Nanobody mutations at the surface of an acireductone dioxygenase

The surface this nanobody covers on Gallaecimonas acireductone dioxygenase is a stretch of beta strands bordered by helices and loops, mixing aromatic, aliphatic and charged side chains. All structures here are computed, and each outcome reflects a prediction rather than a measured affinity.

Target sequence: MTILTLCSENGIELGSWTDSAVIGEKLAAVGIDYQHLATRPLDDLSPEAVMACYQDAIANWQQQGGYQSVDVVSLQPDNPNAGELRRKFLDEHIHSEDEVRFFAAGSGIFYLHLNHHVYALTCTQGDFLSVPAGTRHWFDMGLEPYFVAVRLFTNPDGWVAQHTGDPVASNFIDAA

Starting nanobody: EVQLVESGGGLVQAGGSLRLSCVASGIDIRSHSMAWYRQPPGNERDWVATIDLLNTLYADSVKGRFTVSRDNAKNTLYLQMNSLEPEDTATYYCWDQLFEIWGQGTLVTVSS

Structure prediction before any mutation:
Amino acid sequence: MTILTLCSENGIELGSWTDSAVIGEKLAAVGIDYQHLATRPLDDLSPEAVMACYQDAIANWQQQGGYQSVDVVSLQPDNPNAGELRRKFLDEHIHSEDEVRFFAAGSGIFYLHLNHHVYALTCTQGDFLSVPAGTRHWFDMGLEPYFVAVRLFTNPDGWVAQHTGDPVASNFIDAA
Amino acid sequence: EVQLVESGGGLVQAGGSLRLSCVASGIDIRSHSMAWYRQPPGNERDWVATIDLLNTLYADSVKGRFTVSRDNAKNTLYLQMNSLEPEDTATYYCWDQLFEIWGQGTLVTVSS
């Protein structure tokens, strides 16, 4: 179930919402575009199969948003690299380009550090999130990750994350 | 553990060609978004080319001269560089987007 939780930088919960329209309003107020979209059955969670399943939606997103490149992250609990990936995703960073994520399956927590607060979005199947360039964020897939995310990027030139050095994410590690 | 190792750099005359290789270990790169970057002496790293499942993408400065490709059976990313110019002199790095890891780099020197 999709949940938006507003927190202090110290990890103290200040409010939470589960209604998609309310979530969208709260995120829009801080410059984040959120939608809940229809999903399709997936027989195969491989990146190739996910890409094929959503190819028309991906093409439409690319045309509307000007996204030049696409990847798929597909992780299941038995992935031998899960721990290393979790550590890399948990560190606060920014990108020099806009980024979109669509959750085709599973869940994870997307953290946005905005206006001296942290917006923790528990993303689930159907969630679509657009993050503007320069937005401080991180992602917690949990200890037993299960998710499939389609990611779109506006400019391949700036894909390398710029880590902020702010330890704020450490205040939220146990939430996953 | 997870590693990218570049090879194939060297000294080449202007107008010449080289093929760079990036061998991955500890991961299967088949479906990854991966890229080549280069760092000219005394400068920052510049994006060169990206390969994902759908497309190959190139910086304007290398379009028509460079080709990125992947051999899944060898778990290896390639950069074919043709019509080399002195401005292509740099250390070339392989990068995996998912793991956010770099190789150690391979030096390409293009002499006039």

Residues are numbered sequentially along each chain, without an antibody numbering scheme. Mutations are always in the binder, and each design is built from and compared with the reference, the best design so far.

The first design combines L53G and L57V in CDR2, and predicted affinity decreases sharply. Binder L53 lies against the target's P47, E48 and M51, while L57 meets its Q68, S69 and P156. Both mutations remove hydrophobic surface, a plausible cost, but the variant cannot be placed reliably and neither can be blamed alone.

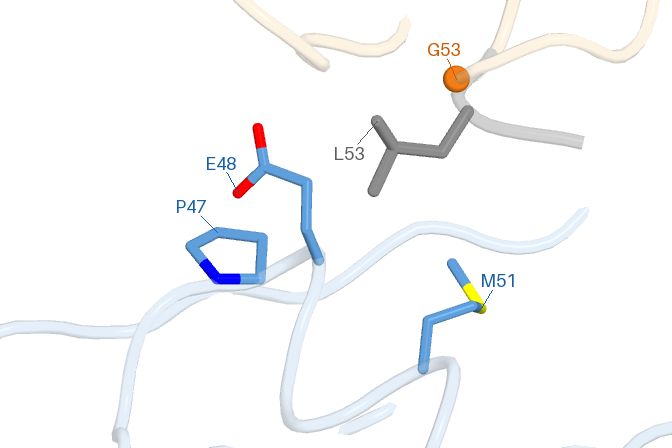
L53G laid onto the earlier pose near target P47, E48 and M51, with the old side chain gray, the new residue orange and target residues blue. In every panel, a dashed line is a polar contact in that particular model; a bond that most other predictions lack is treated as absent in the text.

With W95V and F99Q in CDR3, the nanobody is expected to be a much weaker binder. Its W95 rests on target W159 and V160, and its F99 on target N81, E84 and L85. Again no dependable pose emerges, perhaps because a small valine and a polar glutamine cannot replace the broad rings.

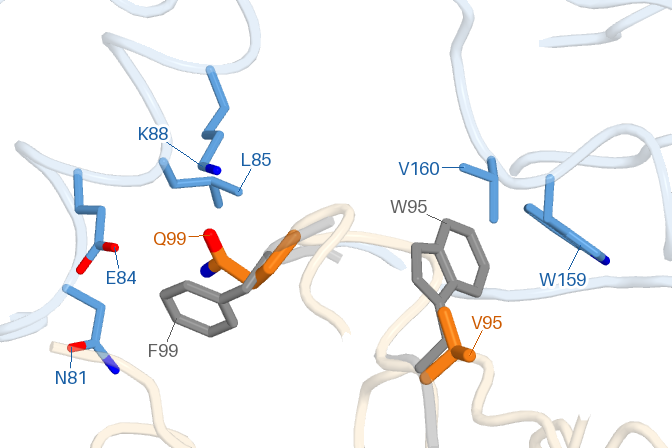
F99Q and W95V with target N81, E84, L85, W159 and V160.

Q97N with E100Q, also in CDR3, comes out ahead in the prediction. The shorter residue 97 gives up target F153 but still touches W159 and hydrogen-bonds to D71. Residue 100 trades a hydrogen bond to target H163 for bonds to the backbone of W159 and A161. Glutamine can donate to backbone carbonyls, as charged glutamate cannot, which may contribute. Both mutations enter the reference.

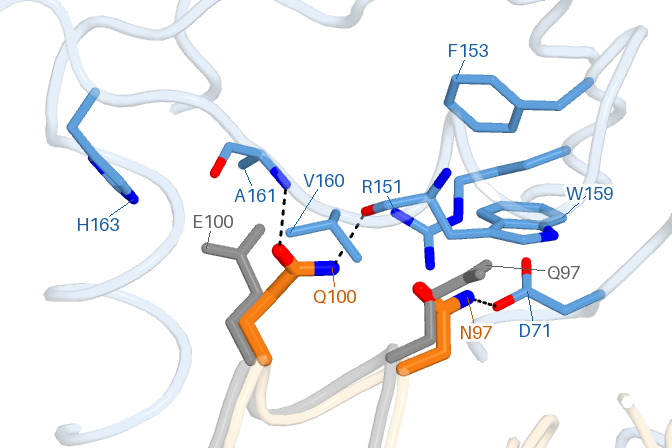
Q97N and E100Q among target D71, F153, W159, A161 and H163.

F99Y is predicted to weaken binding. The tyrosine adds a hydrogen bond to target N81 and stays against L85, but loses the phenylalanine's contact with E84 and its backbone hydrogen bond to K88. The hydroxyl seems to shift the ring at a cost the new bond does not repay.

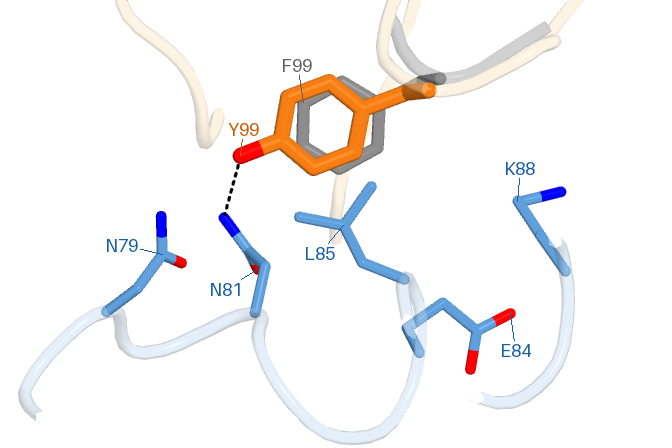
F99Y beside target N81, E84, L85 and K88.

For Q100N, predicted affinity decreases steeply. The bonds to the backbone of target W159 and A161 vanish, and the asparagine only grazes V160, A161 and H163. Binder L98 and F99 also lose contacts, although others form elsewhere. The amide is the same but one methylene shorter, so reach probably matters.

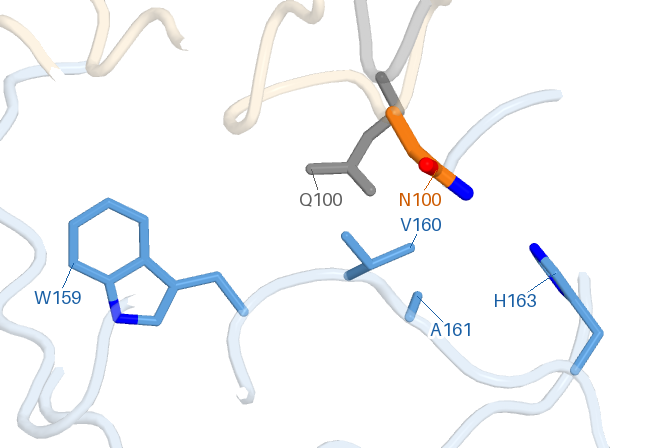
Q100N near target W159, V160, A161 and H163.

D28T and R30K in CDR1 leave predicted binding essentially unchanged, and the reference stays. Neither version of residue 28 holds a steady contact with the target. Lysine 30 forms a salt bridge with target E48, which the arginine only brushes, yet this brings no evident benefit, possibly because water competes for both charges.

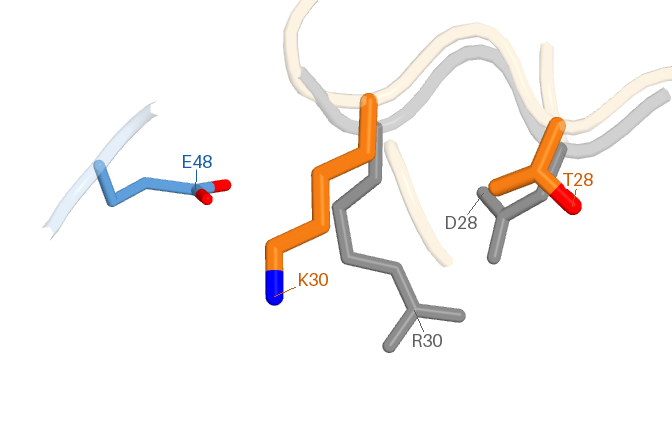
R30K and D28T, with target E48.

Pairing D52S in CDR2 with N97Q puts the design far behind in the prediction. In the reference, binder D52 only skims target S69 and V70, while N97 bonds to D71 and touches W159. The variant has no trustworthy pose, so contacts cannot explain the loss. Since the starting design docks with Q97, glutamine alone need not prevent a pose.

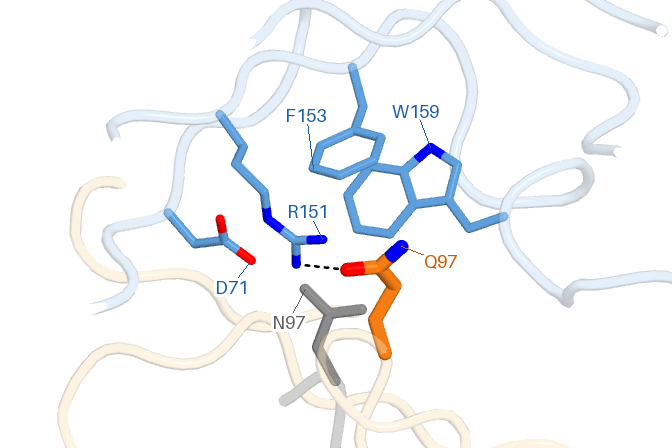
N97Q with target D71, R151, F153 and W159.

L98Y in CDR3 is expected to give a far weaker binder. The leucine sits between target V73 and L85, whereas the tyrosine leaves L85 and extends to F89, F147 and R151. Neighboring binder F99 loses its hold on target N81 and K88. The large ring probably finds room only by displacing the loop.

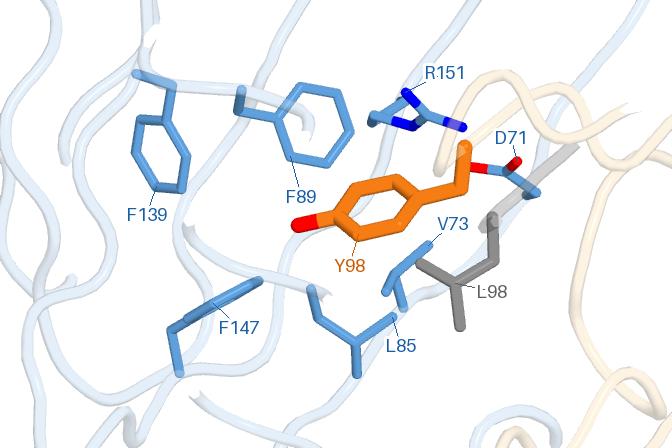
L98Y among target V73, L85, F89, F147 and R151.

S33A in CDR1 is predicted to strengthen binding. The serine lies against target D71, and the alanine keeps that contact while adding W159. A methyl group likely suits the aromatic neighbor better than a hydroxyl, which is costly to bury without a partner. The reference now includes A33.

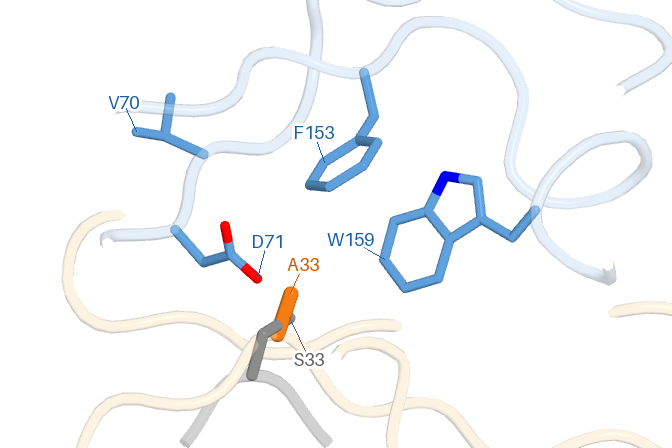
S33A next to target D71, F153 and W159.

Combining D28T with A33L brings a large decrease in predicted affinity. Residue 28 remains without a steady partner, while leucine 33 leaves target D71 and W159 for F153 and D157. D28T was tolerated alongside R30K, so the likelier cause is a leucine too bulky for the space alanine fills.

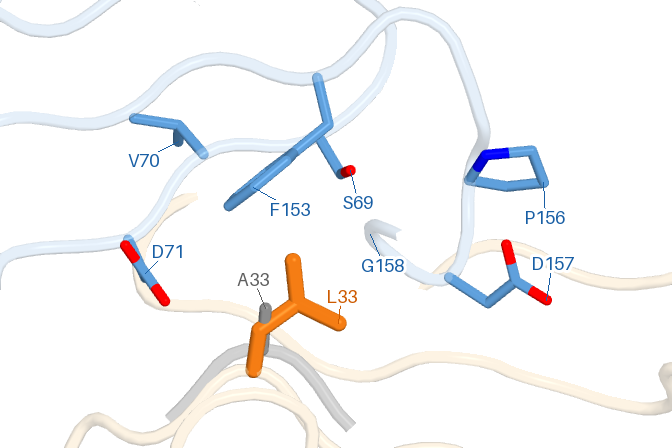
A33L with target D71, F153, P156 and D157.

L98N plus I101T, both in CDR3, comes out behind in the prediction. The asparagine exchanges leucine's packing against target V73 and L85 for a hydrogen bond to the V72 backbone. The threonine bonds to target K88, which isoleucine hardly reaches. Meanwhile binder Q100 loses its bonds to the target backbone, so the new polar contacts may come at the expense of more useful ones.

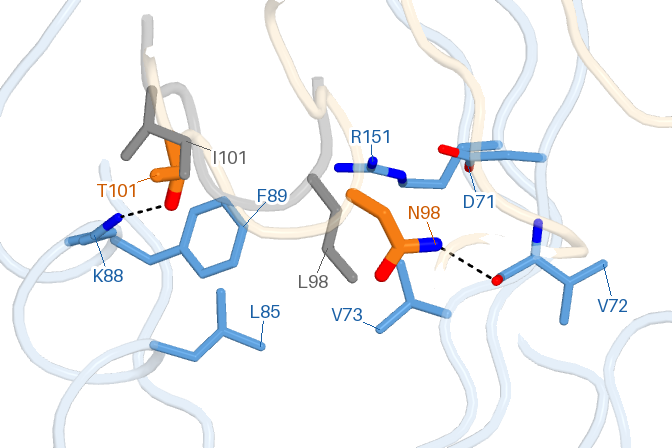
L98N and I101T near target V72, V73, L85 and K88.

With T50S in CDR2 and L98A, predicted affinity increases. Residue 50 stays against target W159, and alanine 98 keeps V73 while releasing L85. The binder's N-terminal E1 and V2 gain contacts with target N81 and E84, although binder D52, L53 and F99 each give something up. Smaller side chains may let the nanobody settle differently. Both mutations are carried forward.

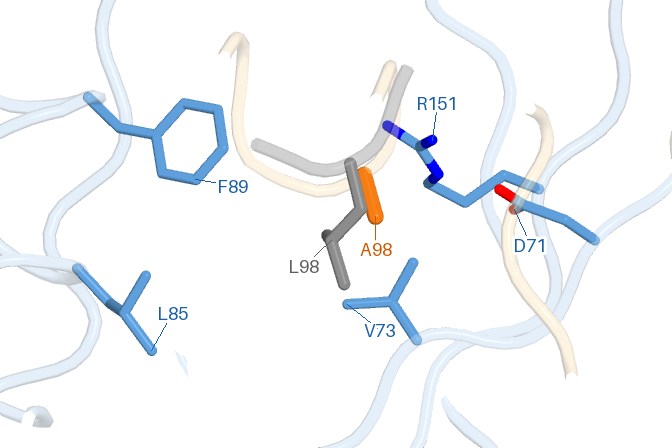
L98A with target V73, L85 and F89.

D28T with A98L is predicted to weaken binding. Residue 28 still has no lasting contact. The restored leucine regains target L85, but binder E1 and V2 lose their new contacts with N81 and E84. Because S50 is retained and D28T appears fairly neutral, this suggests that alanine 98 contributes to the preceding gain.

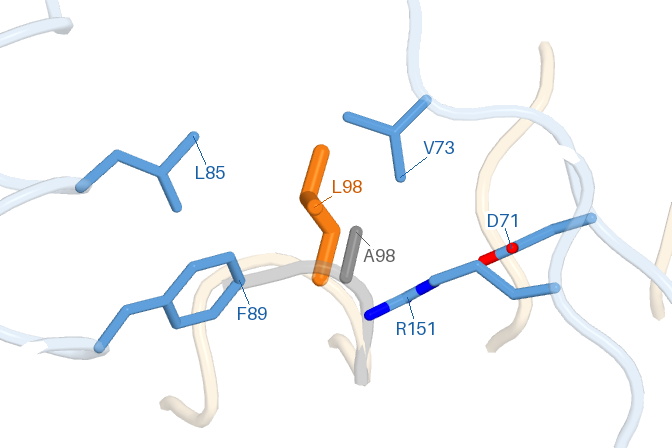
A98L with target V73, L85 and F89.

The design carrying S50T and N97Q is expected to be a much weaker binder. Residue 50 moves from target W159 to P156. Glutamine 97 keeps W159 and adds F153, but lacks the asparagine's backbone hydrogen bond to R151, and binder A35 loses W159 too. Together the larger residues may crowd this tryptophan's surroundings.

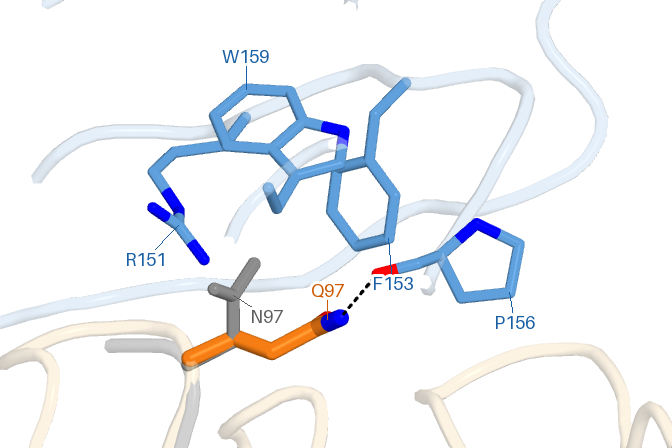
N97Q among target R151, F153, P156 and W159.

S50T combined with Q100L decreases predicted affinity. Here threonine 50 stays on target W159, while leucine 100 turns to F89 and cannot make glutamine's hydrogen bonds to the W159 and A161 backbone. Losing them is a reasonable explanation, though the share due to S50T is unknown.

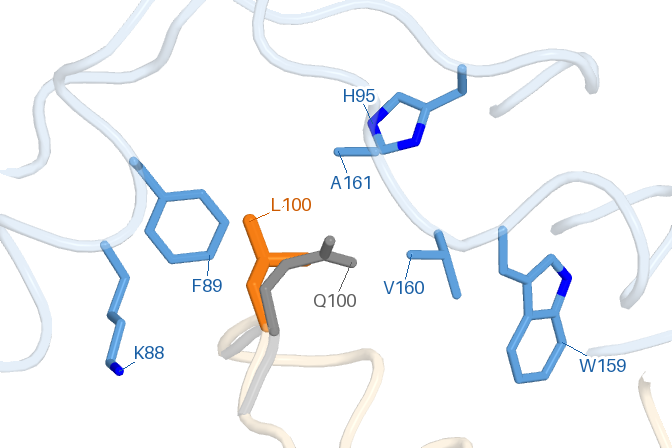
Q100L near target F89, W159 and A161.

The best design overall carries S33A, T50S, Q97N, L98A and E100Q, and is predicted to be a far stronger binder than the start, with a confidently modelled interface.

Final nanobody: EVQLVESGGGLVQAGGSLRLSCVASGIDIRSHAMAWYRQPPGNERDWVASIDLLNTLYADSVKGRFTVSRDNAKNTLYLQMNSLEPEDTATYYCWDNAFQIWGQGTLVTVSS

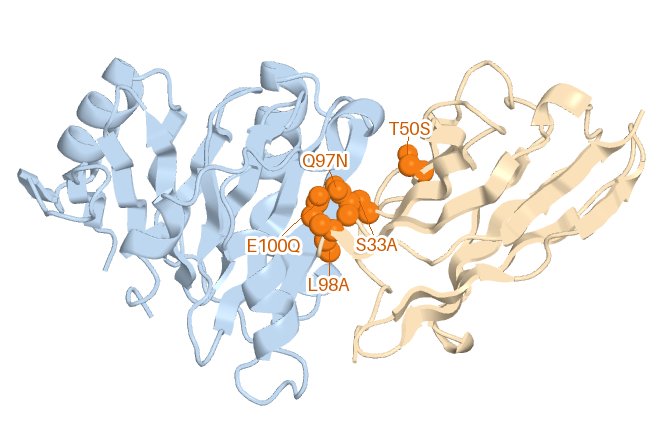
The final complex, with the target pale blue, the binder pale orange and side chains that differ from the start as orange spheres.

The predictions favor a binder that surrounds target W159 with compact side chains: alanine at 33 and, on evidence from paired mutations, serine at 50 and asparagine at 97. At binder position 100 they favor glutamine, long enough to hydrogen-bond to the backbone of target W159 and A161. Beside target V73 they prefer a small nonpolar residue at 98, followed by phenylalanine at 99 against target L85 and F89.

The binder's larger hydrophobic residues also appear worth keeping, though they were changed only in pairs: L53 on target M51, L57 on P156 and W95 on V160. The predictions argue against bulk at binder positions 33 and 98, a hydroxyl on ring 99 and a shorter amide at 100. An extra hydrogen bond, salt bridge or aromatic contact is no assurance of higher predicted affinity, especially when it disturbs contacts already in place.